# Editing a nanobody against a ref(2)P-like protein

The surface this nanobody covers is a helical stretch with a tyrosine at its centre, bordered by loops rich in arginine and asparagine. It offers an aromatic ring to pack against, amide groups for hydrogen bonding and several positive charges. It belongs to protein ref(2)P-like from Anastrepha ludens, and the sequence here may be a single domain.

Target: MTPLKITFANAIRKLNFYIRNRPQDYECLKQQLDYHLFGRRNLPKCELELYWIDQDSDEIYVLNSDDYIVFQYKCGAEGHLFAVPKAVKNEGKET

Starting nanobody: EVQLVESGGGLVQAGGSLRLSCVASGINLESYEIAWYRQPPGNERDWVATIRDSSINYADSVKGRFTVSRDNAKNTLYLQMNSLEPEDTATYYCWDVDRTIWGQGTLVTVSS

The predicted pose of the binder on its target:
């Protein structure tokens, strides 16, 4: 069992949690994020930007299945994804 | 192989009740986090309730009307739905959180 650490942050909240079994593909990842954020924690549904931080301290986005495959390959045992609501022009001003 | 099979859906009048079942094979429901979801026609799946160990949590829209219970001897999870409203019309699914495995769903239609 290989967990995946998630950091979610919006203007009001910052949450850190683990998905106990790392999702095998991008569709499973999206289902886990929906459950942990918009389900049991009852956060308002929104589109998410997902990214990870590589060894050069660069933000590497996960936009599709191929990006998630690369993340899984690169992250090893200690995977960590960041999730933020997709910015809209008005929401981006309120941080 | 892990399987979840929902049943008990059907047509019911507003104000009525139904009990849905989710029978599991290949896992022991007692030890796992299982959620109920529903998908209204033409909409995304919405979280309904979760049982994890002895803790049960409900979406605000169903709190007080729906009750989750588990029969460990039958490896079956139940969703008792009371005071049904047309807005509860949906296909209901059970979902194994840890394995990200869905059942096939059972359709509930609430008529006015």
């Amino acid at each position: 069992m290989t967990p995946l650490k998630i950091t979610f942050a919006n203007a009001i909240r910052k949450l850190n949690f683990y998905i106990r079994n790392r999702p095998q593909d991008y569709e499973c990842l999206k289902q886990q994020l929906d459950y942990h954020l918009f389900g049991r924690r009852n956060l308002p549904k929104c589109e998410l930007e997902l990214y990870w931080i590589d060894q050069d301290s660069d933000e590497i986005y996960v936009l599709n299945s191929d990006d998630y495959i690369v993340f899984q390959y690169k992250c090893g045992a200690e995977g960590h994804l960041f999730a933020v609501p997709k910015a809209v022009k008005n929401e981006g001003k309120e941080t | 192989e892990v399987q979840l099979v929902e049943s008990g859906g059907g047509l019911v009048q507003a104000g009525g009740s139904l009990r849905l079942s989710c029978v599991a094979s290949g896992i022991n429901l007692e030890s796992y986090e299982i959620a109920w979801y529903r998908q209204p026609p033409g909409n995304e799946r919405d979280w309904v309730a979760t049982i994890r160990d002895s803790s049960i949590n409900y979406a605000d829209s169903v709190k007080g009307r729906f009750t989750v219970s588990r029969d460990n001897a039958k490896n079956t999870l139940y969703l008792q739905m009371n005071s049904l409203e047309p807005e509860d019309t949906a296909t209901y699914y059970c979902w194994d959180v840890d394995r990200t495995i869905w059942g096939q769903g059972t359709l509930v239609t609430v008529s006015s």

All structures and binding effects here, however plausible, are computed predictions and have not been measured. Residues are numbered sequentially along each chain, not by an antibody scheme.

At the start, the binder's Glu33, Tyr37, Trp47, Thr50, Trp95 and Val97 surround target Tyr35. The binder's CDR3 loop also reaches target Arg20, Asn21, Cys28, Gln31 and Gln32, while its framework meets target Asp34, Asn42 and Lys45. Every edit is to the binder. Each mutant is made from, and compared with, the best design so far, called the template.

## Thr50Tyr

With Thr50Tyr in CDR2, computed binding goes down sharply. The threonine packs against target Tyr35 and hydrogen-bonds to it. Tyrosine keeps the packing and reaches target Arg40, but gives up that bond. New contacts from binder Ala35 and Tyr37 to target Tyr35 do not compensate. The ring may be too bulky for this spot, and the template stays.

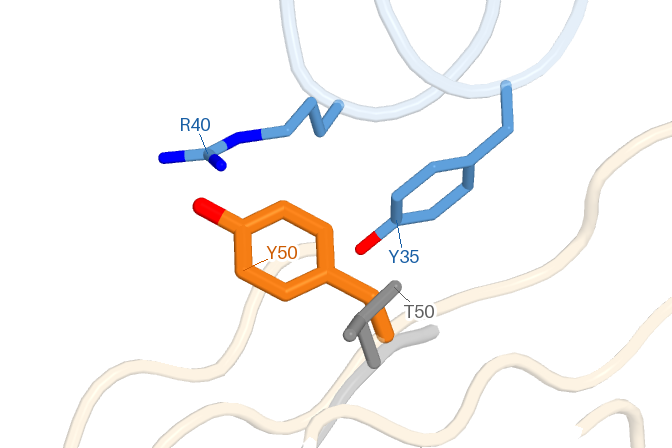
Thr50Tyr beside target Tyr35 and Arg40, with the old side chain gray, the new one orange and target residues blue. Only one of the repeated predictions is pictured each time, with dashes for its possible hydrogen bonds; only those that persist from model to model count as bonds in the text.

## Arg52Tyr/Thr100Leu

The pair Arg52Tyr/Thr100Leu gives a predicted loss and is dropped. In CDR2, tyrosine removes a positive charge near target Arg40 and lies against target Arg20. In CDR3, leucine still touches target Cys28, but loses threonine's packing on target Gln31 and its hydrogen bond to Gln32. Binder Glu33 gains a salt bridge to target Arg20, while binder Glu44 loses its own to target Lys45. Neither edit can be blamed alone.

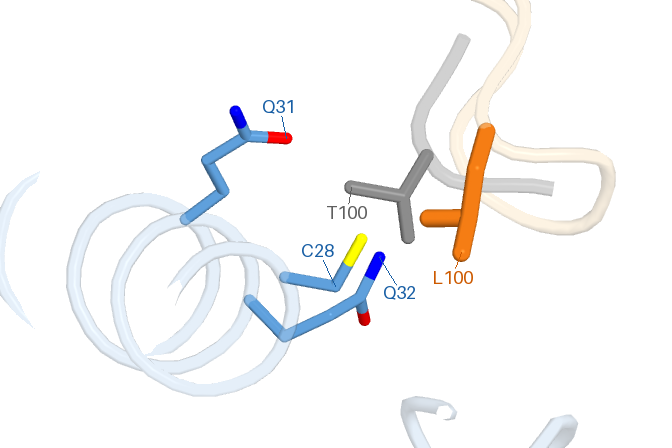
Thr100Leu with target Cys28, Gln31 and Gln32.

## Thr50Ala/Asp98Gly

Thr50Ala/Asp98Gly is less likely to bind, by the model, so the template is unchanged. Alanine still rests on target Tyr35 but has no hydroxyl to bond with it. In CDR3, glycine gives up the aspartate's salt bridge to target Arg20 and its backbone hydrogen bond to target Asn21. Losing that anchor and loosening the loop could explain the result, though the edits are not separated.

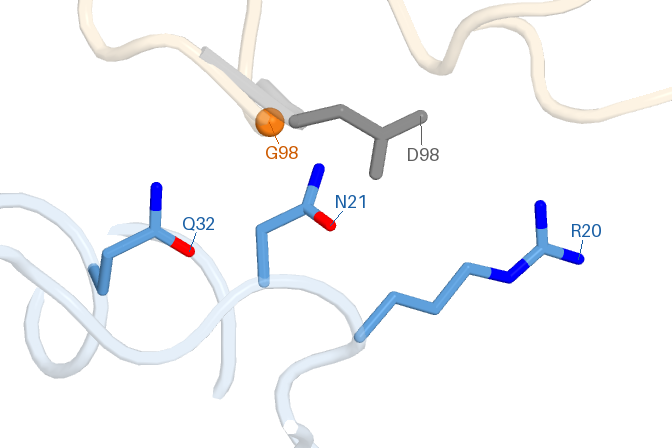
Asp98Gly with target Arg20, Asn21 and Gln32.

## Thr100Asn

Thr100Asn brings a predicted gain and becomes the template. Asparagine keeps only the packing on target Cys28, losing threonine's contacts with target Gln31 and Gln32. Target Gln31 now hydrogen-bonds to binder Tyr37 instead of Trp102, and binder Arg52 sits near the like charge of target Arg20. These contacts offer no clear explanation for the gain.

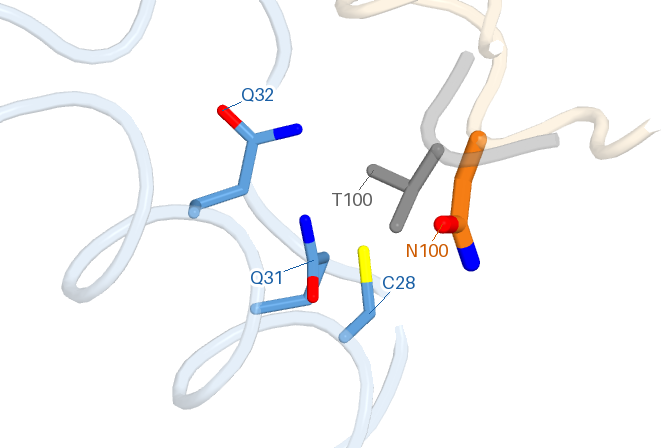
Thr100Asn with target Cys28, Gln31 and Gln32.

## Glu33Leu/Asp98Trp

For Glu33Leu/Asp98Trp, the predicted loss is large, and the pair is discarded. In the template, both acids form salt bridges with target Arg20, and Glu33, in CDR1, also hydrogen-bonds to target Tyr35. The model cannot place the mutant reliably, so its contacts are unknown. Replacing both acids with hydrophobic groups plausibly leaves the arginine without a partner.

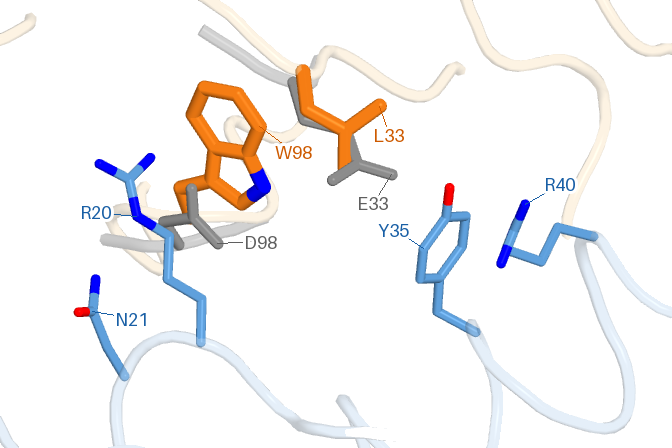
Glu33Leu/Asp98Trp with target Arg20, Asn21, Tyr35 and Arg40.

## Glu33Trp

Glu33Trp leaves computed binding about level and is not carried forward. Tryptophan forfeits the salt bridge to target Arg20, but retains a hydrogen bond to target Tyr35 and spreads across Arg20, Tyr35 and His36. Binder Asn100 also gains a bond to target Gln32, while binder Tyr37 slips off target Tyr35. Broader packing may offset the lost charge.

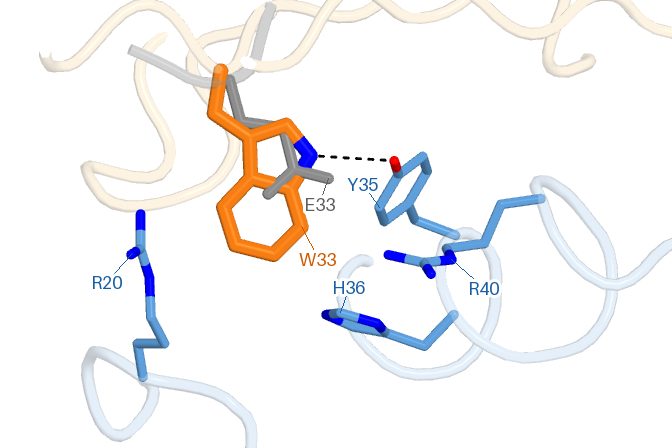
Glu33Trp with target Arg20, Tyr35, His36 and Arg40.

## Thr50Asn/Arg52Glu

Computed binding goes up with Thr50Asn/Arg52Glu, which becomes the new template. Asparagine both packs on and hydrogen-bonds to target Tyr35, as threonine does, and binder Ala35 joins the packing. At position 52, an arginine facing a like charge gives way to a glutamate that forms salt bridges with target Arg20 and Arg40. Turning repulsion into attraction is the likelier cause, but this mutant does not isolate it.

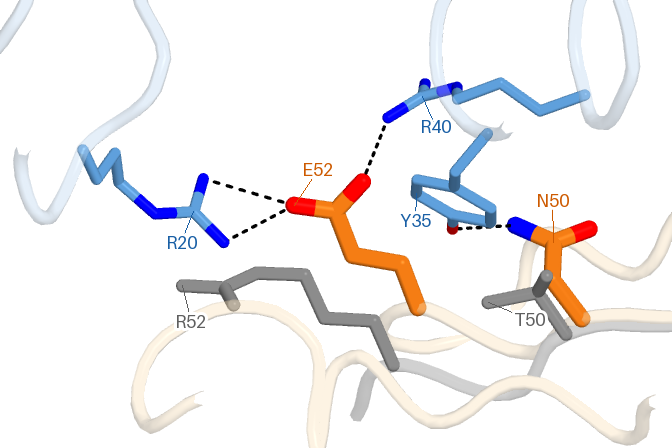
Thr50Asn/Arg52Glu with target Arg20, Tyr35 and Arg40.

## Val97Ser

Val97Ser, in CDR3, causes a large predicted loss and is set aside. The backbone hydrogen bond to target Gln32 survives, but the small, polar serine loses valine's packing against target Tyr35. The binder shifts: its Asn50 no longer packs on that tyrosine, and its Glu33 and Glu52 lose their salt bridges to target Arg20. Valine's hydrophobic contact seems to hold the wider interface in position.

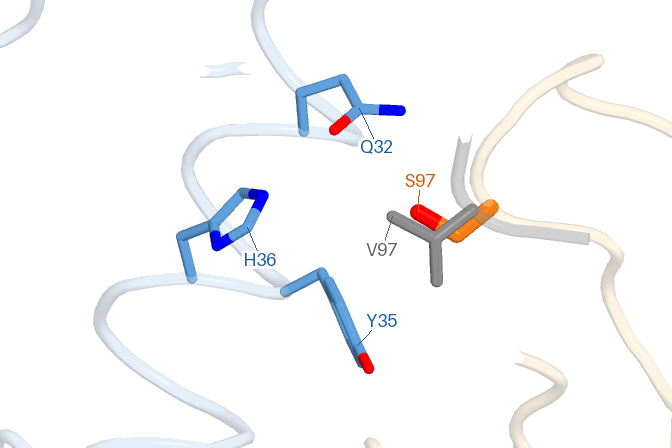
Val97Ser with target Gln32, Tyr35 and His36.

## Asn57Phe

By the model, Asn57Phe is about as likely to bind as the template, which is retained. This CDR2 asparagine has no lasting contact with the target, and phenylalanine only grazes target Arg40. The position appears too peripheral for the ring to contribute.

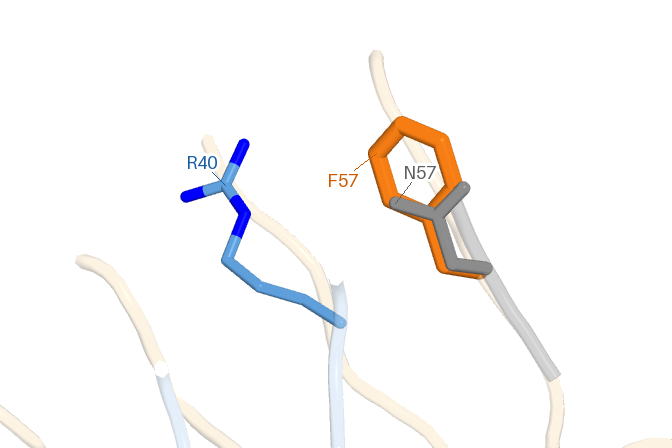
Asn57Phe with target Arg40.

## Val97Ile/Asn100Ala

Computed binding falls steeply with Val97Ile/Asn100Ala, and neither edit is kept. Isoleucine preserves valine's contacts with target Gln32 and Tyr35, while alanine hardly reaches target Cys28. Elsewhere, binder Glu33 and Glu52 disengage from target Arg20, and binder Tyr37 loses its bond to target Gln31. Extra bulk at 97, lost support at 100, or both may disturb the fit.

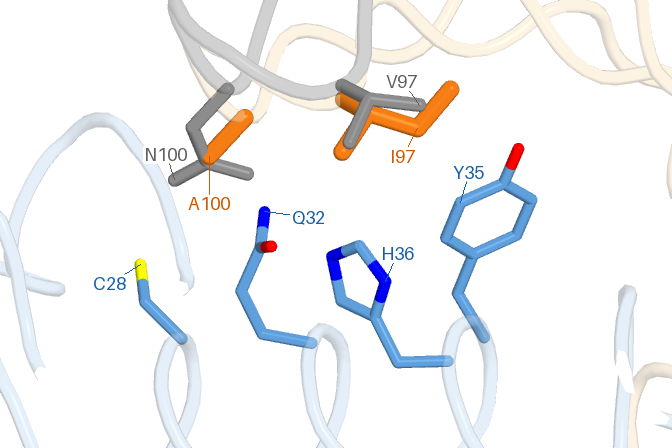
Val97Ile/Asn100Ala with target Cys28, Gln32, Tyr35 and His36.

## Asn50Tyr

Asn50Tyr is far less likely to bind, by the model, and the template stands. As before, tyrosine lies against target Tyr35 and Arg40 without the hydrogen bond to Tyr35. A similar result in two backgrounds suggests a local problem with the ring.

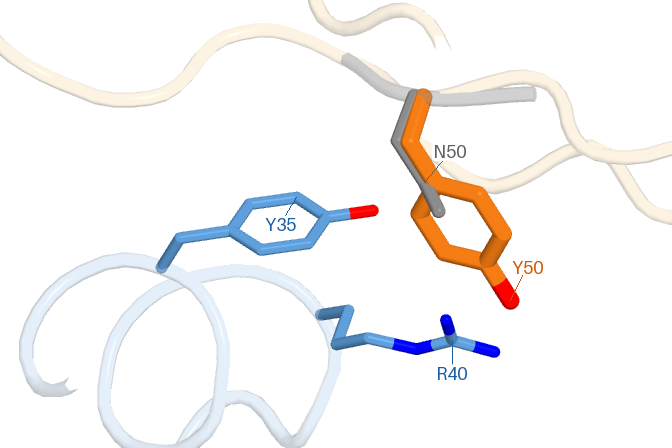
Asn50Tyr with target Tyr35 and Arg40.

## Asn100Tyr

With Asn100Tyr, computed binding goes up, and this mutant takes over as the template. Asparagine touches only target Cys28. Tyrosine packs on target Asn21, Pro23, Cys28 and Gln32, and hydrogen-bonds to the backbone of Asn21. Target Gln31 switches its hydrogen bond from binder Tyr37 back to Trp102. A ring with a polar tip appears well suited to spanning the space between the target's loop and helix.

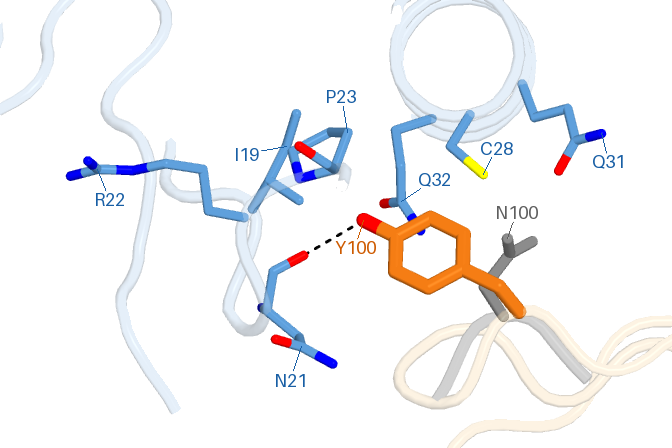
Asn100Tyr with target Ile19, Asn21, Arg22, Pro23, Cys28, Gln31 and Gln32.

## Asn50Asp

Asn50Asp produces no clear change in computed binding and is not adopted. Aspartate, nearly the same shape as asparagine, maintains the packing and hydrogen bond with target Tyr35. The added acid makes no salt bridge, and binder Glu52 loses its pairing with target Arg40.

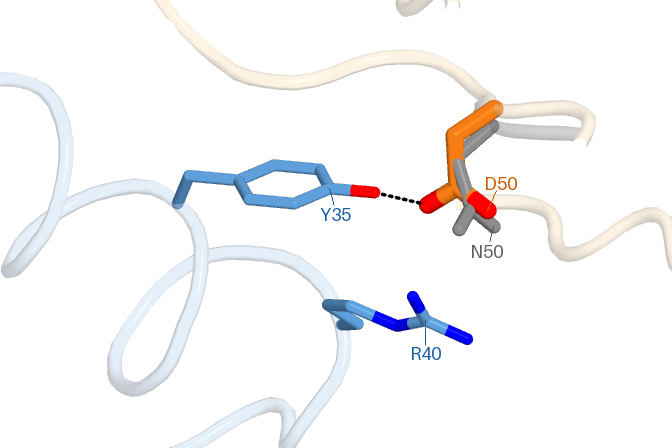
Asn50Asp with target Tyr35 and Arg40.

## Asn50Val

Computed binding holds steady with Asn50Val, so the template keeps asparagine. Valine packs on target Tyr35 and Arg40 without a hydrogen bond, and binder Ala35 loses its contact with target Tyr35. The bond from position 50 thus seems dispensable, which points to bulk as tyrosine's problem here.

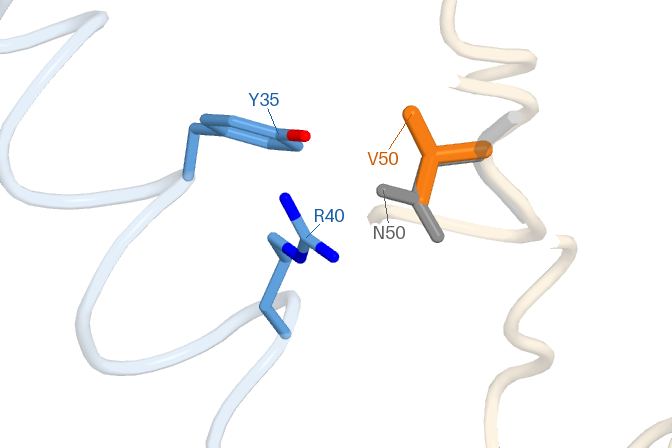
Asn50Val with target Tyr35 and Arg40.

## Asn50Gln

Asn50Gln yields neither a predicted gain nor a loss, and the template is again unchanged. The longer amide retains asparagine's contacts with target Tyr35 and extends to target Arg40, while binder Glu52 loses its salt bridge to that arginine. A modest, flexible extension apparently fits where a rigid ring does not.

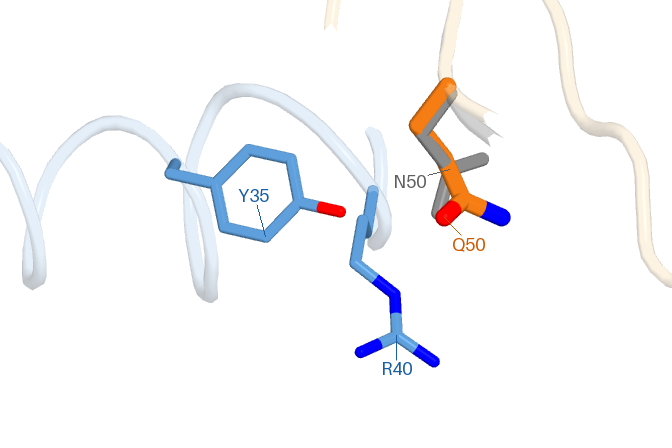
Asn50Gln with target Tyr35 and Arg40.

## Tyr100Thr

Tyr100Thr restores the starting residue at a large predicted loss, so tyrosine stays. Threonine touches target Cys28 and hydrogen-bonds to target Gln32, but no longer reaches target Asn21 or Pro23. Binder Asp98 also stops packing on target Arg20. This supports the inference that tyrosine's reach to the target loop is what helps.

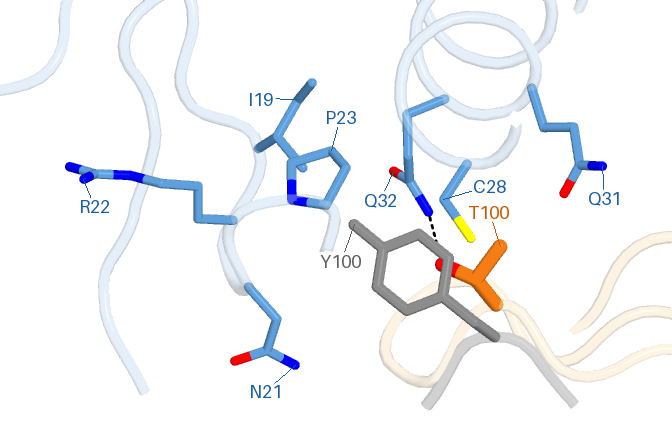
Tyr100Thr with target Ile19, Asn21, Arg22, Pro23, Cys28, Gln31 and Gln32.

## The final design: Thr50Asn/Arg52Glu/Thr100Tyr

The best design overall carries Thr50Asn/Arg52Glu/Thr100Tyr. Its computed binding is far above that of the starting nanobody, and its interface is modelled with confidence.

Final nanobody: EVQLVESGGGLVQAGGSLRLSCVASGINLESYEIAWYRQPPGNERDWVANIEDSSINYADSVKGRFTVSRDNAKNTLYLQMNSLEPEDTATYYCWDVDRYIWGQGTLVTVSS

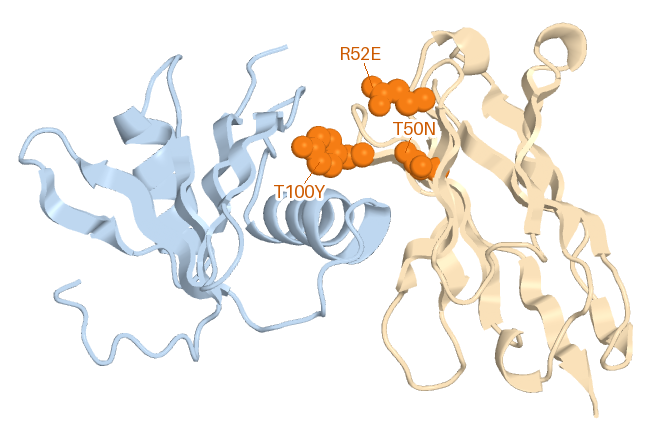
The whole final complex, with the target pale blue, the binder pale orange and the side chains that differ from the start as orange spheres.

## What this target wants from a binder

The predictions favor close packing around target Tyr35, supplied by binder Ala35, Trp47, Trp95 and Val97, with Glu33 and Asn50 adding hydrogen bonds. Valine is the best-supported choice at 97: serine brings a large predicted loss, and isoleucine is tested only within an unfavorable pair. Position 50 accepts small or medium side chains, polar or not, but tyrosine should be avoided there.

Facing target Arg20 and Arg40, the predictions favor acids at binder positions 33, 52 and 98. Tryptophan can stand in at 33, and the evidence for 52 and 98 comes from paired edits. A positive charge at 52 and the joint removal of the acids at 33 and 98 both look unwise. Further acid at 50, or a ring at the outlying position 57, adds no computed benefit.

At binder position 100, the model prefers tyrosine to the shorter threonine and asparagine, probably because it links target Cys28 and Gln32 to Asn21 and Pro23. The binder's framework completes the modelled interface, with Tyr37 on target Asp34, Asp46 on Lys45, Asp60 on Asn42 and Trp102 on Gln31, although no edit tests these positions.